Shaping a nanobody against a PemK/MazF family toxin

The surface this nanobody covers is made largely of loops, with a short helical turn and stretches of strand alongside. It belongs to our target, a bacterial PemK/MazF family toxin from a type II toxin-antitoxin system.

Target sequence: MTSRSPSPPAPAPSCLPTSRRKPGPAPWVSTKARPGEVWFADLGLAAKNRPVLVLAVPNENDARSLVVVAPLTSQIRNLRGEVALGPLPWLPKLSAVNVQGLASFDPSYLARKMGQLDSRRLAAVKDALRDLLDL

Starting nanobody: QVQLQESGGGLVQAGGSLRLSCAASGRTSGILRMGWFRQAPGTEREFVAAISWSVGSTYYADSVKGRFTISIDKAKNTVYLQMNSLKPEDTAVYYCAALVPINRFSPTEYWGQGTQVTVSS

Computed backbone of the complex, before any changes:
């Protein structure tokens, strides 16, 4: 989707890193996110910050380095694809995972780890995903 | 289209302190993170510290934890690096960097020109 010029306006090459699509490893990005974790995501543009459940992370050498996520919503409407989480000590509002909101973006948009789902809750989300995707 | 200007570098005795500043200008809305990197002669550039613009989470390289503190002043679009207990191995050019989204898939990096920090024994 992104059409990008070959390099940003970069200073002289001897003192600065080569212009790159991906930032430096650990500290710029939340590259340590793991499936099953819930992170506050900061999308930066007009989009609101919101919690997301991490479903997949890229392998270290993947050419495409996107995380796959499903957002949390506190506006629980008991719709197909919503998985209510119930109370969790690290989650300030009662929330559901909305698997219909499945999306991907650069791992650097993950701003702060909030917590991790137990295996039962994660299995329920995976079941909802299988149902949504007819798998 | 984000410009970054570092200041505050200089010569300091080991054990001393310096505070670096980096002012961001241009299209600064939507910055995800700002941070500091450094490069000594004959080495690769290394991460020093970063701060998430919106949530304020901080990240540090192990070599500077407990000695360096990163902070922001959102009103001035400025990030600071307070460097205490400086050692000769902290001698480097320090670069400010900003991570800014292009779209929902990718961010891009903007870099300052660098400011020299020299720690003498």
């Amino acid at each position: 989707m992104t059409s990008r010029s070959p390099s940003p306006p970069a200073p002289a090459p001897s003192c600065l890193p080569t212009s790159r699509r991906k930032p430096g490893p650990a500290p710029w990005v939340s590259t340590k996110a793991r499936p099953g974790e819930v992170w506050f995501a900061d999308l930066g543009l007009a989009a609101k910050n919101r919690p997301v459940l991490v479903l997949a992370v890229p392998n270290e050498n993947d050419a495409r380095s996107l995380v796959v996520v499903a957002p949390l919503t506190s506006q629980i409407r008991n719709l197909r694809g919503e998985v209510a989480l119930g109370p969790l000590p690290w989650l300030p509002k009662l929330s559901a995972v909305n698997v219909q909101g499945l999306a991907s973006f650069d791992p650097s948009y993950l701003a702060r780890k909030m917590g991790q789902l137990d295996s039962r809750r994660l299995a329920a989300v995976k079941d909802a995903l299988r149902d949504l995707l007819d798998l | 289209q984000v410009q970054l200007q570092e200041s505050g570098g200089g010569l300091v005795q080991a054990g001393g302190s310096l505070r670096l500043s980096c002012a961001a200008s241009g299209r600064t809305s939507g910055i995800l993170r700002m941070g500091w990197f450094r490069q000594a002669p004959g080495t690769e550039r290394e991460f020093v510290a970063a701060i998430s613009w919106s949530v304020g989470s901080t990240y540090y390289a192990d070599s500077v934890k407990g000695r360096f503190t990163i902070s922001i002043d959102k009103a001035k679009n400025t990030v600071y690096l307070q460097m205490n207990s400086l050692k000769p191995e902290d001698t480097a050019v320090y670069y400010c960097a900003a991570l800014v989204p292009i779209n929902r898939f990718s961010p891009t990096e903007y870099w300052g020109q660098g400011t020299q920090v020299t720690v003498s024994s």

Every structure and outcome here is computed, and none is measured in a lab. Residues are numbered sequentially along each chain, not by an antibody scheme. Each candidate is built on the running best and compared with it.

1. Binder Ser54, in CDR2, hydrogen-bonds to target Asp42, while Thr108, in CDR3, has no lasting contact. Can we order Ser54Arg/Thr108Leu without losing binding? Prediction: yes, binding should hold steady. Arg54 forms a salt bridge with target Asp42 and hydrogen-bonds to target Asn49 and the Gly44 backbone. The pose shifts, and binder Val55 meets target Ala111, but binder Phe105 loses its backbone bond to target Asp106. Gains and losses may cancel, and we keep the starting design.

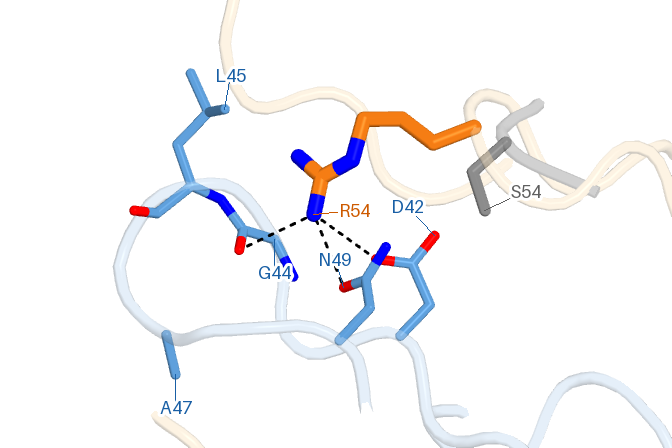
Ser54Arg near target Asp42, Gly44 and Asn49, with the old side chain gray, the new one orange and target residues blue. These views use one predicted model apiece and draw its polar contacts as dashes; some don't hold up in repeat predictions, and the text doesn't count them.

2. Leu99, in CDR3, rests against target Trp28. How does affinity respond to Leu99Phe? Prediction: it falls. No reliable pose emerges, so we can only infer that a rigid ring fits poorly where leucine meets the tryptophan.

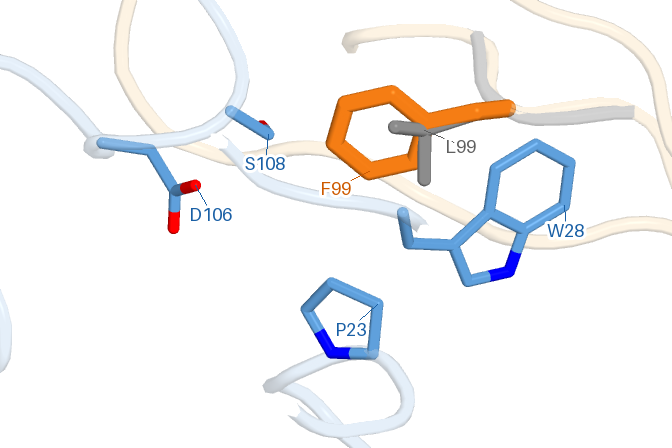
Leu99Phe laid onto the earlier pose, near target Trp28, Asp106 and Ser108.

3. Arg104, in CDR3, only grazes target Ser104, Phe105, Asp106 and Tyr109. Is Arg104Lys worth making? Prediction: not for binding, as no change is expected. Lysine keeps the charge and brushes most of the same residues, suggesting that little depends on arginine here.

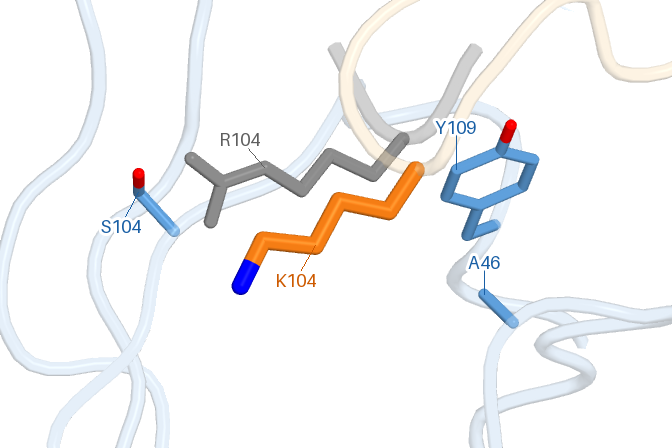
Arg104Lys with target Ala46, Ser104 and Tyr109.

4. Glu109, in CDR3, lies against target Trp28 and hydrogen-bonds to it. Can we make Glu109Asp and keep our binding? Prediction: no, binding likely drops. The binder's placement becomes uncertain. Aspartate has the same charge but is one carbon shorter, and may not reach the tryptophan's ring NH.

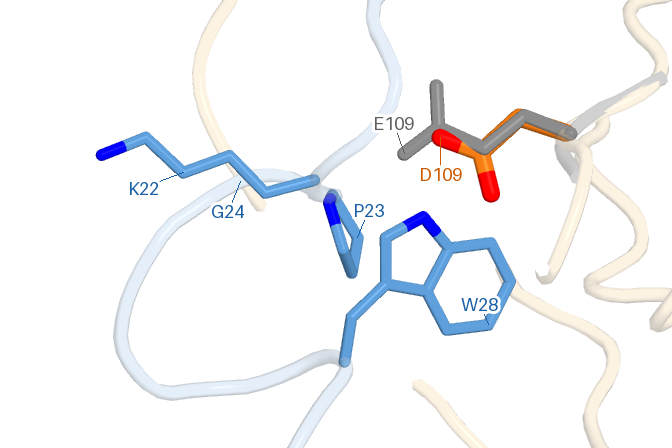
Glu109Asp superimposed on the earlier pose, with target Pro23, Gly24 and Trp28.

5. Asn103, in CDR3, hydrogen-bonds through its backbone to target Tyr109. What does Asn103Thr do to affinity? Prediction: it holds steady. Threonine keeps that bond, which needs no particular side chain. The pose shifts, and binder Arg104 replaces its neighbor Phe105 as the backbone partner of target Asp106.

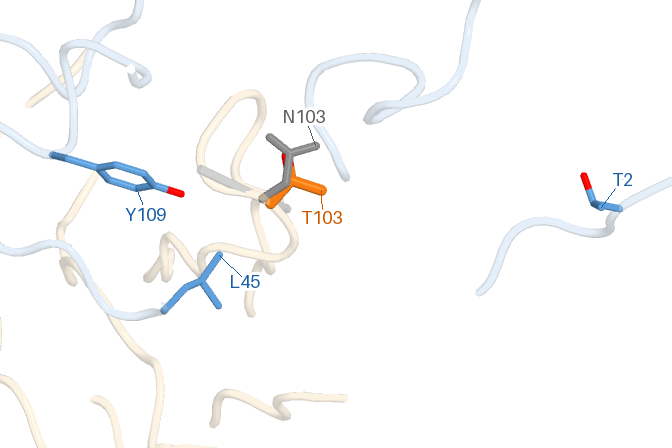
Asn103Thr with target Leu45 and Tyr109.

6. Return to binder Glu109 and its hydrogen bond with target Trp28. Is Glu109Trp worth a try? Prediction: probably not, since binding is expected to fall. The complex has no dependable pose. Tryptophan adds bulk and cannot accept the bond as glutamate does, so both reach and chemistry seem to matter here.

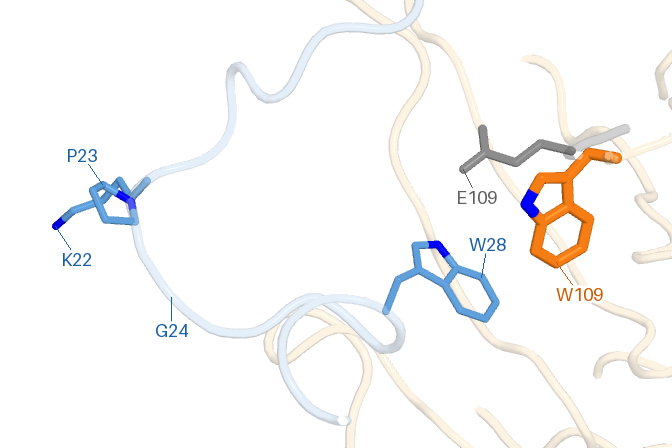
Glu109Trp with target Lys22, Pro23 and Trp28.

7. Gly35, in CDR1, lightly touches target Trp28. Can we order Gly35Arg without losing binding? Prediction: no, binding should weaken. The binder cannot be placed with confidence, perhaps because arginine fills space the tryptophan needs.

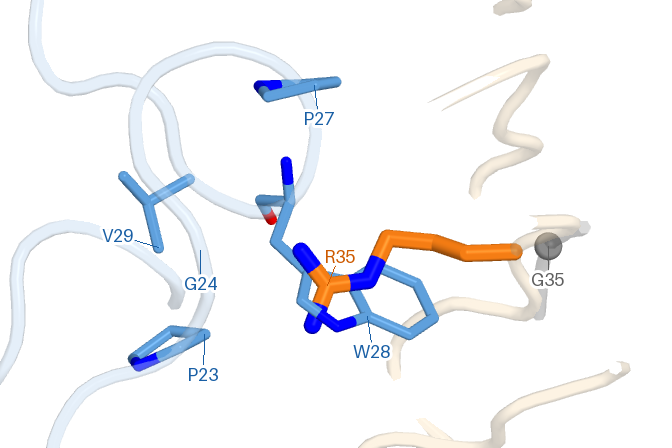
Gly35Arg laid onto the earlier pose, near target Pro27, Trp28 and Val29.

8. Binder Ser54 still hydrogen-bonds to target Asp42. How does affinity change with Ser54Arg alone? Prediction: it rises, and this becomes the running best. The long, positive side chain pairs with target Asp42 and hydrogen-bonds to target Asn49 and the Gly44 backbone, which plausibly explains the gain. Binder Val55 also meets target Ala111. Thr108Leu apparently offset this benefit in the first candidate, despite making no steady contact itself.

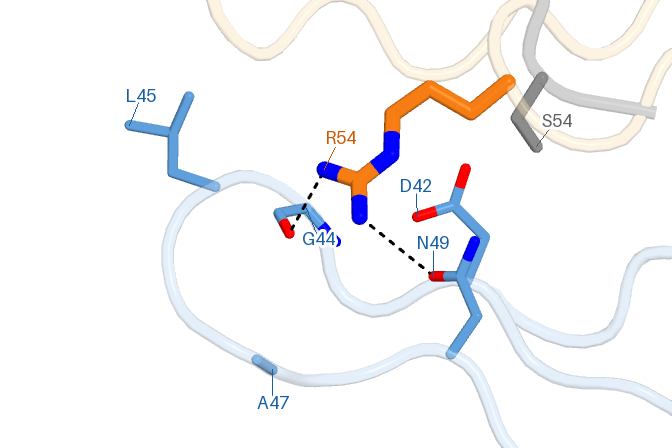
Ser54Arg with target Asp42, Gly44 and Asn49.

9. Ser52, in CDR2, skims target Ala111, and Phe105, in CDR3, bonds backbone to backbone with target Asp106. Is Ser52Tyr/Phe105Leu worthwhile? Prediction: probably not, as binding is expected to fall. With no trustworthy pose, this candidate alone cannot tell us which replacement is responsible.

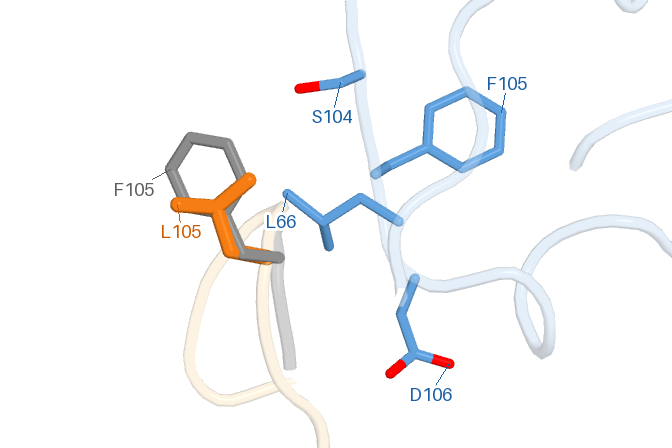
Binder Phe105Leu with target Leu66, Phe105 and Asp106.

10. Ser57, in CDR2, just reaches target Ala111 and Arg112. Can we make Ser57Thr and keep our binding? Prediction: yes, binding should stay level. Threonine retains the hydroxyl and the same faint contacts, so its extra methyl seems to add little. The running best is unchanged.

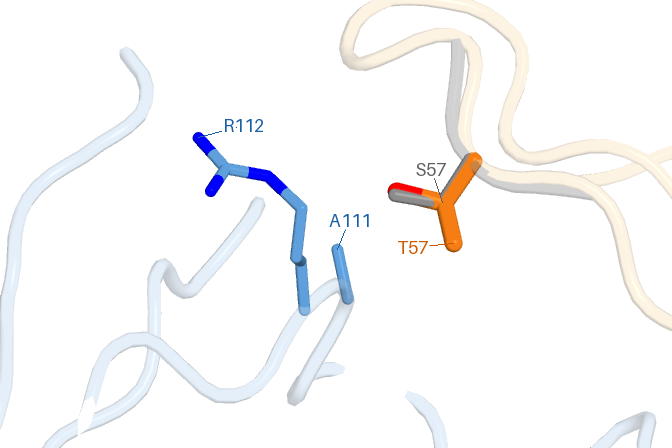
Ser57Thr near target Ala111 and Arg112, with the old binder laid onto the new pose.

11. Consider binder Gly35 again, at the edge of target Trp28. What happens to affinity with Gly35Asp? Prediction: it falls, and the pose is unresolved. Both charges now fare poorly here, which suggests a lack of room or a cost to burying any charge.

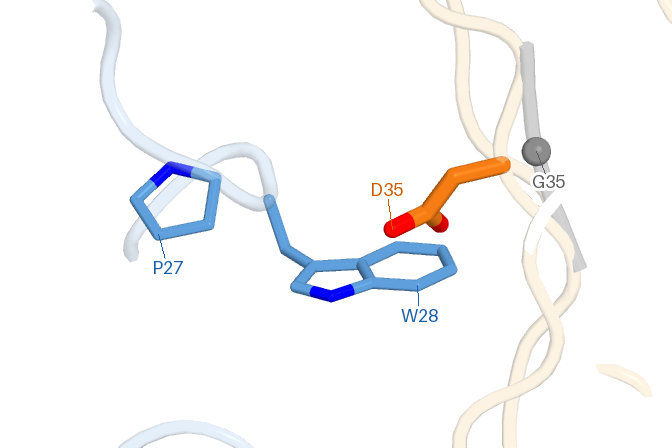
Gly35Asp superimposed on the earlier pose, with target Pro27 and Trp28.

12. Gly30, in CDR1, brushes target Leu45. Is Gly30Leu worth making? Prediction: not for binding, which should stay the same. The new leucine makes only glancing contact too, probably burying too little surface to matter.

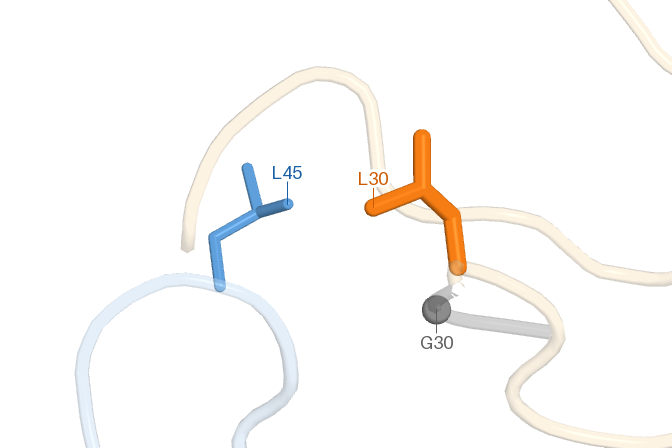
Gly30Leu near target Leu45, with the old binder laid onto the new pose.

13. Arg33, in CDR1, lies against target Trp28 and hydrogen-bonds to the backbone of target Ser108 and Leu110, while binder Ser52 skims target Ala111. Can we order Arg33Lys/Ser52Arg without losing binding? Prediction: no, binding likely drops sharply. No credible pose remains. Lysine may fail to reproduce arginine's bonds, or Arg52 may crowd the site, but we cannot separate the effects.

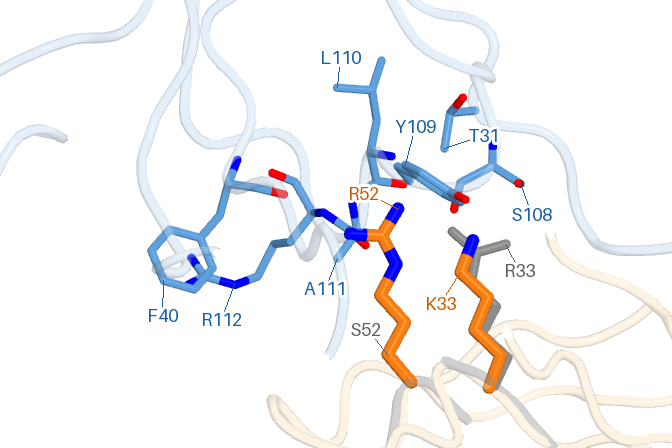
Arg33Lys/Ser52Arg laid onto the earlier pose, near target Ser108, Leu110 and Ala111.

14. Binder Ser52 and Ser57 both graze target Ala111, and Ser57 also grazes target Arg112. How does affinity respond to Ser52Tyr/Ser57Thr? Prediction: it rises greatly, and both replacements join the running best. In a shifted pose, Tyr52 nestles against target Ser108, Leu110 and Ala111, taking over binder Arg33's bonds to the target backbone. Thr57 bonds to the backbone of target Ala111 in place of binder Tyr59. Since Ser57Thr alone is neutral, tyrosine probably drives the gain, perhaps with threonine's help. That casts suspicion on Phe105Leu in candidate 9.

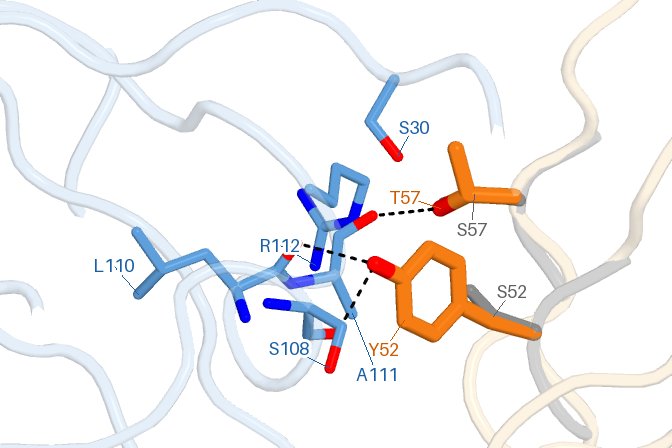
Ser52Tyr/Ser57Thr near target Ser108, Leu110, Ala111 and Arg112, with the old binder laid onto the new pose.

15. Tyr59, in CDR2, now leans on target Val29, Ser30 and Thr31. Is Tyr59Asn worth a try? Prediction: probably yes, since a gain in binding is expected, and we carry it forward. Asn59 touches only target Val29. The contacts do not explain the gain, though a smaller residue might ease crowding.

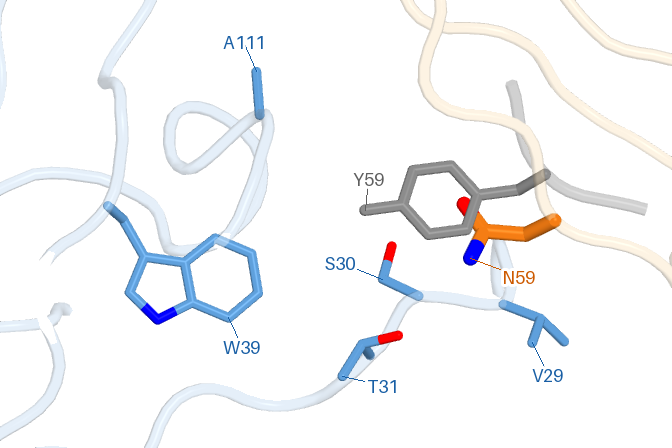
Tyr59Asn with target Val29, Ser30 and Thr31.

16. Binder Thr57 hydrogen-bonds to the backbone of target Ala111. Can we make Thr57Arg and keep our binding? Prediction: no, binding should fall steeply. The bond survives, but the pose shifts and framework contacts rearrange: binder Phe47 leaves target Trp28, and binder Phe37 leaves target Ala26. A long, positive side chain may sit badly near target Arg112.

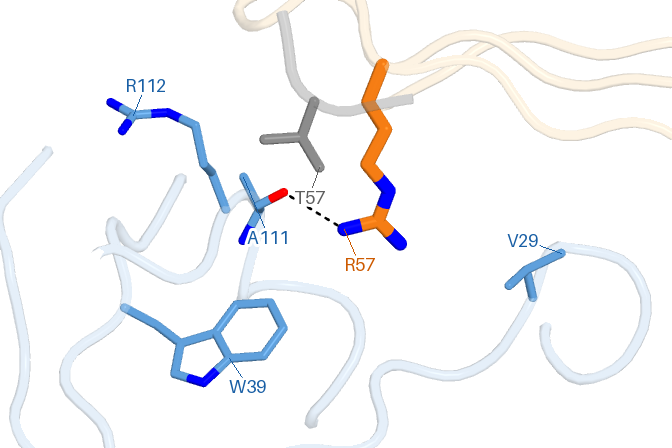
Thr57Arg with target Trp39, Ala111 and Arg112.

The best design overall carries Ser52Tyr/Ser54Arg/Ser57Thr/Tyr59Asn. Its interface is modelled with confidence, and it is predicted to bind far better than the start.

Final nanobody: QVQLQESGGGLVQAGGSLRLSCAASGRTSGILRMGWFRQAPGTEREFVAAIYWRVGTTNYADSVKGRFTISIDKAKNTVYLQMNSLKPEDTAVYYCAALVPINRFSPTEYWGQGTQVTVSS

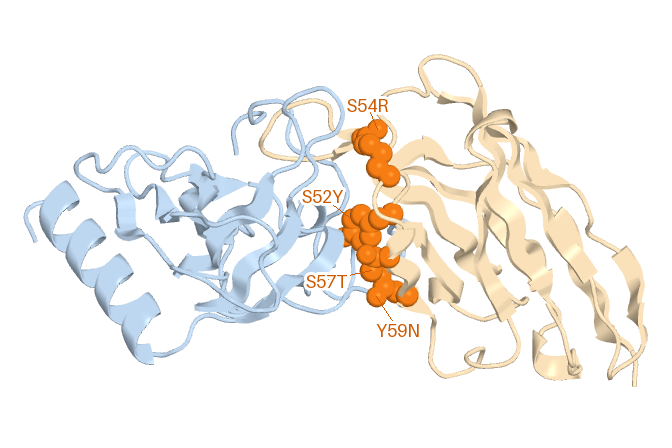
The final complex, with the target pale blue, the binder pale orange and the side chains that differ from the start as orange spheres.

So what does this target want from a binder? The predictions favor preserving the pocket around target Trp28, lined by binder Arg33, Phe37, Phe47, Ala50, Ala97 and Leu99, with glutamate at 109 for the hydrogen bond and glycine at 35 apparently leaving room. CDR3 holds target Asp106 and Tyr109 largely through its backbone.

The predicted gains lie in CDR2: arginine at 54 to pair with target Asp42, tyrosine at 52 together with threonine at 57 to bond to the target's backbone, and, in that setting, the smaller asparagine at 59. The replacements tried at binder positions 30, 103 and 104 make little difference. The predictions argue against charge at 35, phenylalanine at 99, a shorter or aromatic side chain at 109 and arginine at 57, and they suggest caution with binder Arg33 and Phe105, which are changed only in pairs of replacements.